Engineer: The target is a YbaY family lipoprotein from Nocardia wallacei: MTTSASAVVSGEIVFDASATPRSDATVRVTISDVGRADAAAVEVARLDLADVTVKPGETLRFEITVAAVDPRAHYQVRVHVDATGSGAVKSGDQVSVESIPVLTRGHPDRVRVRVREV

The starting design is a 92-residue minibinder: SIKIDLEEVIKLSDKELIEKARKLGEDDSKLKYYLKAIKILAKKLGISLEDIEIVFKKGGEAFFIVLYIIETDPNPEFAKKVFKKALKKAKQ

Folding the sequences together gives this model.
Amino acid sequence: MTTSASAVVSGEIVFDASATPRSDATVRVTISDVGRADAAAVEVARLDLADVTVKPGETLRFEITVAAVDPRAHYQVRVHVDATGSGAVKSGDQVSVESIPVLTRGHPDRVRVRVREV
Amino acid sequence: SIKIDLEEVIKLSDKELIEKARKLGEDDSKLKYYLKAIKILAKKLGISLEDIEIVFKKGGEAFFIVLYIIETDPNPEFAKKVFKKALKKAKQ
Repeated sequence: MTTSASAVVSGEIVFDASATPRSDATVRVTISDVGRADAAAVEVARLDLADVTVKPGETLRFEITVAAVDPRAHYQVRVHVDATGSGAVKSGDQVSVESIPVLTRGHPDRVRVRVREV
Repeated sequence: SIKIDLEEVIKLSDKELIEKARKLGEDDSKLKYYLKAIKILAKKLGISLEDIEIVFKKGGEAFFIVLYIIETDPNPEFAKKVFKKALKKAKQ
């Protein structure tokens, strides 16, 4: 029997240099465990940064906590810049462009997340 | 670069995809997403394997974006539009 520890993932979101400037966007950072073959990804942490002014090419710092780290999990960070507030990815939003593993299996707790307008 | 038989990939279960990813030796997280996105593009969005291969050879950004879109948006037409834009860029 093991005791799981919390961990903090920190980093910077790099907004698309070609993006349309936005006011009042919600920047949503999620960490999910994607290691289960027979199940969808399981969200284990979420940070919603409301009322963000999105300027092309600028960065936004964040910290997000995973309350109970499972050392066998495959954690990934994803970012959605949600211009409409709908929660769905819509035209004019930005989303992370790669899988960014964190925390376990030798992966870092400090990351740089690039997003691209869709 | 990774050689992937796209016809084989679309037939595999999710468990088989994960095992294939591990045998290929890539970062498990990235390869799982590539393979999952390839299945969605081919089976759900009806995109030809030839076009998928063209974009795959240019890197995986479009695949992660499409997967993210599909997970949040029930309408596949937007995901198709985004992929077709990436395909045009890949052919330039």

Where does it sit?

Analyst: Mainly with helices 3 and 5 against target strands and loops, which present valines (V34, V89, V95, V97) and arginines (R78, R105, R116). Every structure and outcome here comes from computation, not measurement.

Engineer: What happens to binding with Y68H, T72L and D73S, around the end of binder helix 5?

Analyst: It likely falls sharply. H68 hydrogen-bonds to target S96 but leaves H80. L72 reaches H80, yet cannot make threonine's hydrogen bond to the target's V89 backbone, and S73 loses target A88. Their separate effects are unresolved.

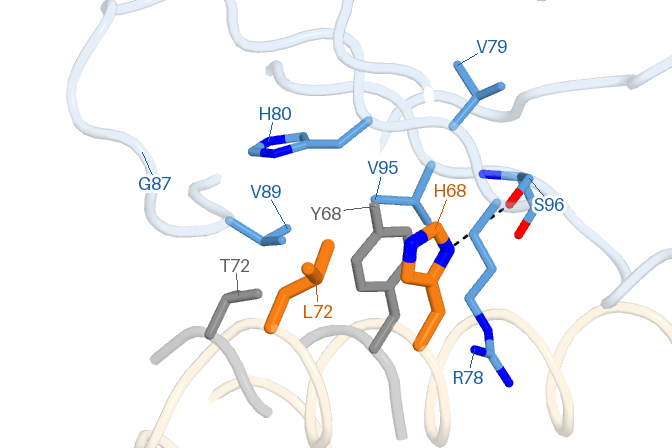
Y68H and T72L near target R78, H80, V89 and S96, with old side chains gray, new ones orange and target residues blue. Each close-up shows one of several predicted models, with close polar atoms joined by dashes; the text goes by what most predictions agree on, which may be fewer bonds.

Engineer: What would you expect from S29A in helix 3 with E61D in helix 5?

Analyst: Probably little change. S29 only grazes the target, and the shorter D61 keeps the salt bridge to target R116, so either acid seems to serve.

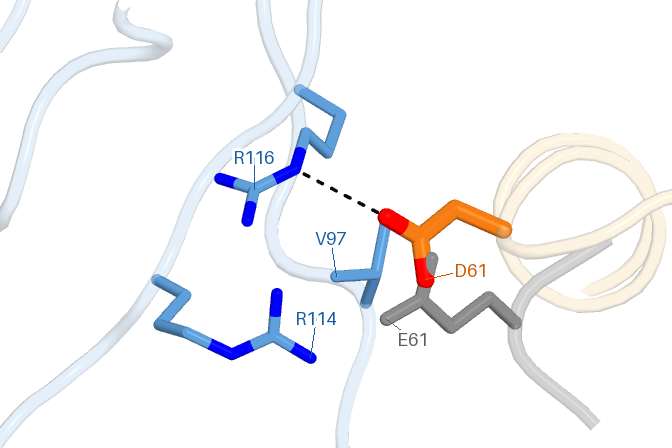
E61D beside target V97, R114 and R116.

Engineer: Up, down or flat after K30L in helix 3 with Y68K?

Analyst: Far down, in the prediction. L30 settles against target S99, but where Y68 covers target R78, V79, H80 and V95, lysine keeps only V95. Its positive charge may also sit badly near R78.

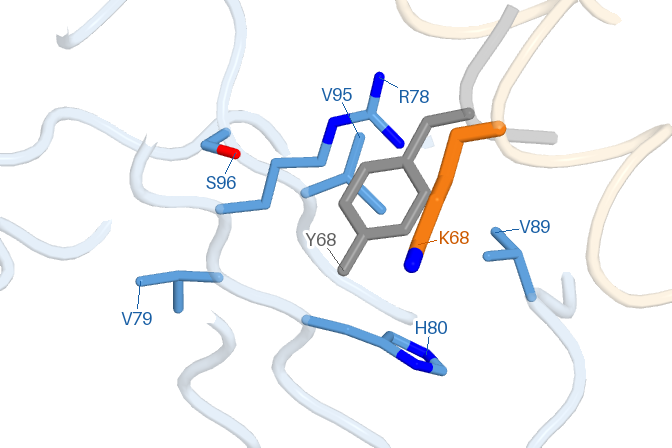
Y68K near target R78, H80 and V95.

Engineer: Does K32L in helix 3 with Y68F hold the target more tightly?

Analyst: Seemingly not; the predicted grip stays similar. L32 rests on target G35 and H74, where lysine makes little contact. F68 preserves the ring's packing and adds target V89, suggesting the hydroxyl is dispensable.

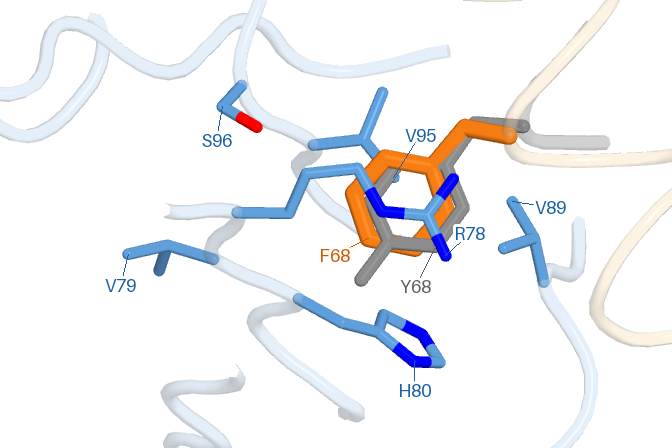
Y68F near target R78, H80, V89 and V95.

Engineer: Should G60P with A62D, both in helix 5, be avoided?

Analyst: No, predicted binding improves, making this the baseline. Neither original residue touches the target steadily. D62 adds a salt bridge to target R116, plausibly the benefit, though P60, brushing target V97, could help by stiffening the backbone.

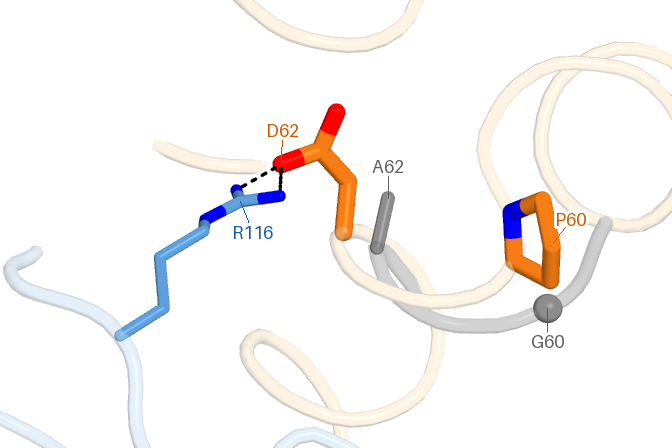
A62D and G60P with target R116.

Engineer: Do K32L, Y68N and D73N make a better binder?

Analyst: By prediction, yes, and all three join the baseline. L32 trades a hydrogen bond to target G35 for packing on H74. N68 gives up most of the ring's contacts but hydrogen-bonds to the target's S96 backbone, while N73 does likewise at V89. Amides suit exposed backbone, which may offset the lost packing.

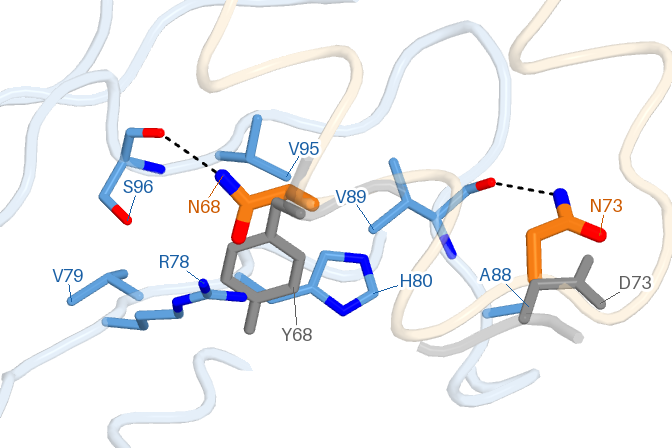
Y68N and D73N near target A88, V89, V95 and S96.

Engineer: What does Y33D, in helix 3, do to binding?

Analyst: It likely drops steeply, and the design cannot be placed reliably. Y33 lies against target V34, Q76 and R78, hydrogen-bonding to R78. Aspartate complements arginine's charge but probably lacks the reach and surface to replace the ring.

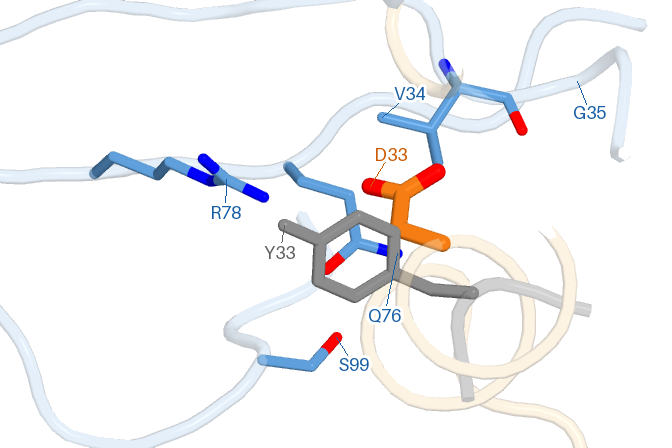
Y33D, overlaid on the earlier pose, near target V34, Q76 and R78.

Engineer: How should D28Y in helix 3 with F78Y in helix 6 affect binding?

Analyst: They probably weaken it greatly, leaving the pose uncertain. Tyrosine cannot reproduce D28's salt bridge to target R105. Binder F78 nestles against target K90, S91 and V118, where a hydroxyl might not fit. Either mutation could be responsible.

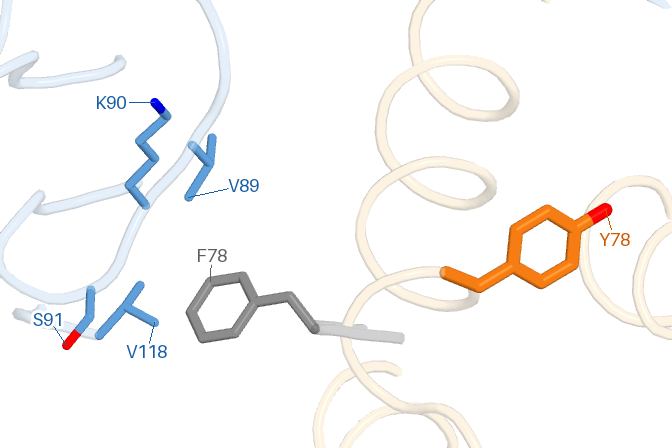
F78Y, overlaid on the earlier pose, near target K90, S91 and V118.

Engineer: Up, down or flat with D27L, in the loop before helix 3, plus K30R?

Analyst: Sharply down, as modelled, with no dependable pose. Leucine cannot keep D27's hydrogen bond to target H107, and arginine's broader tip may disturb the packing K30 makes on target S99 and P101.

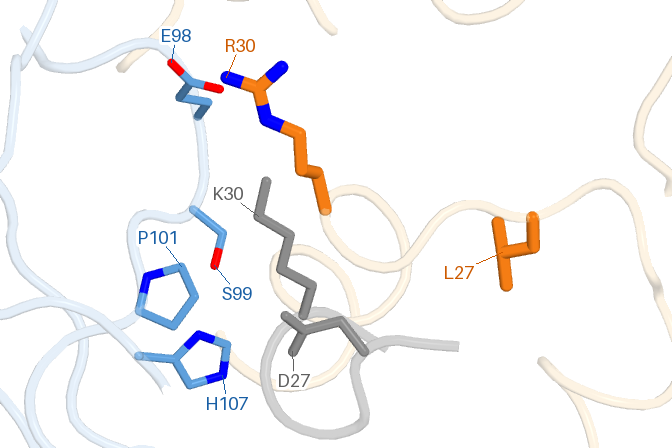
K30R and D27L, overlaid on the earlier pose, near target S99, P101 and H107.

Engineer: Does I10V, in helix 1, tighten the hold?

Analyst: Apparently not; computed binding stays similar. Neither side chain makes lasting contact with the target.

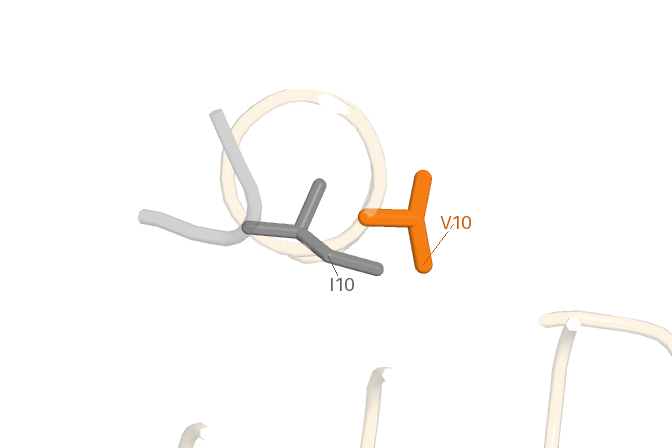
I10V, with no target residue close enough to draw.

Engineer: Should binder A37G in helix 3 with F64Y in helix 5 be avoided?

Analyst: No, they raise predicted binding and enter the baseline. Binder position 37 stays clear of the target, and Y64 keeps target E98 and S99 but loses V97. Binder N68 and F78 pick up target R78 and V89 respectively, but the contacts offer no clear explanation.

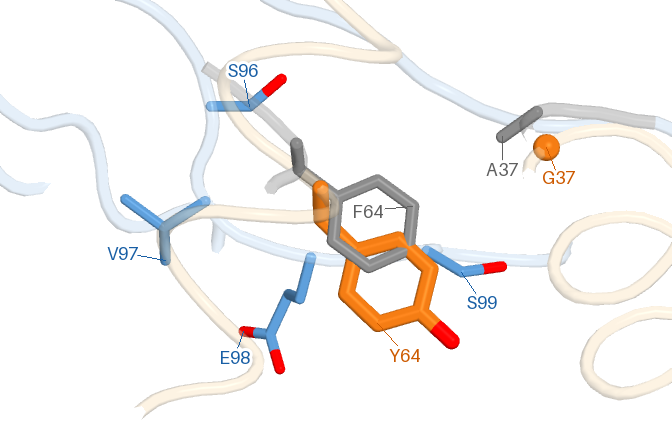
F64Y and A37G with target V97, E98 and S99.

Engineer: Does R22E, in helix 2, improve the binder?

Analyst: Yes, in the prediction, so it becomes the baseline. R22 puts a positive charge near target R105. Glutamate forms a salt bridge there and hydrogen-bonds to target H74, apparently turning repulsion into attraction.

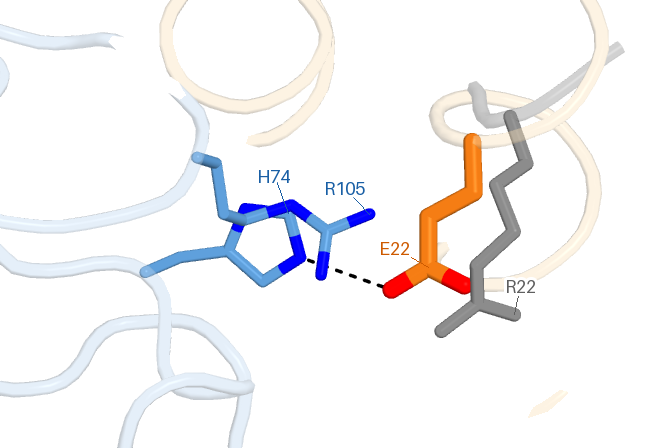
R22E beside target H74 and R105.

Engineer: What happens with E61I?

Analyst: Binding likely goes down. Isoleucine still touches target V97 but forfeits salt bridges to R114 and R116. With aspartate tolerated earlier, negative charge seems to be what counts.

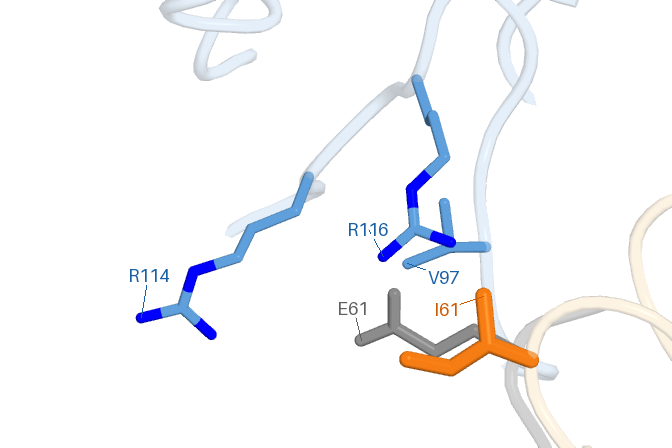
E61I beside target V97, R114 and R116.

Engineer: What do you expect of D27E with L32Y?

Analyst: Probably weaker binding. E27 keeps the charge but loses target H107, suggesting that length matters here. Y32 stays on target H74 while exchanging V34 for G35, and binder E22 loses its hold on H74.

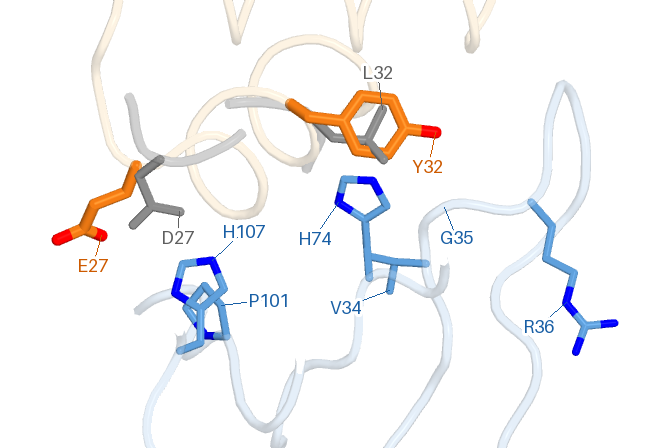
L32Y and D27E near target V34, G35, H74 and H107.

Engineer: Up, down or flat for D27H with L32S?

Analyst: Down, by prediction. H27 leaves target H107 and merely skims R105, while serine seems too small to take over leucine's packing on target V34 and H74. Both losses may contribute.

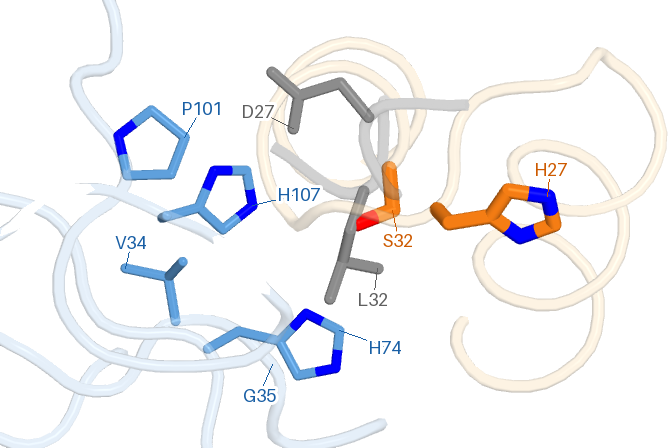
D27H and L32S near target V34, H74 and H107.

Engineer: Does E22G with S29A grip more tightly?

Analyst: No, the modelled grip loosens greatly. Glycine loses every contact with target H74 and R105, and may destabilize helix 2. A29 still touches target H74 and P101 but loses the hydrogen bond to H74. S29A appeared harmless earlier, but serine lacked that bond then, so E22G cannot take all the blame.

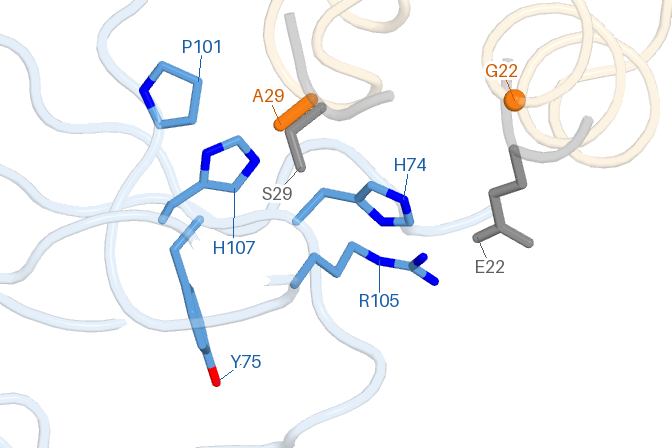
S29A and E22G near target H74, P101 and R105.

Engineer: Which design is best overall?

Analyst: The baseline carrying R22E, K32L, A37G, G60P, A62D, F64Y, Y68N and D73N. It has a confidently modelled interface and is predicted to bind far better than the start: SIKIDLEEVIKLSDKELIEKAEKLGEDDSKLLYYLKGIKILAKKLGISLEDIEIVFKKGPEDFYIVLNIIETNPNPEFAKKVFKKALKKAKQ

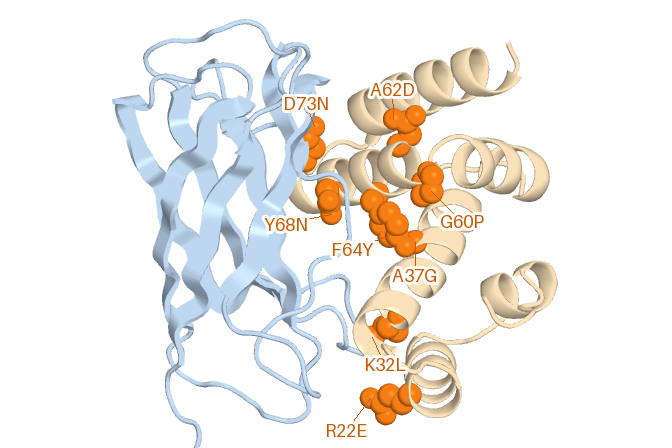
The final complex, target pale blue and binder pale orange, with side chains that differ from the start as orange spheres.

Engineer: So what does this target want?

Analyst: The predictions favor acids facing its arginines: binder E22 and D28 at R105, E61 at R114 and R116, and D62 at R116. They favor short hydrogen-bonding side chains too, with binder D27 at target H107, S29 at H74, and N68 and N73 at the S96 and V89 backbone. Packing comes from binder L32 and Y33 around target V34, Y64 at E98 and S99, and F78 at V89 and V118.

The evidence is clearest at binder positions 22, 33 and 61, where single mutations isolate the effect; the rest is inferred from combinations. The predictions argue against putting positive charge near the target's arginines, removing the acids that face them, or trading Y33's ring for a small acid.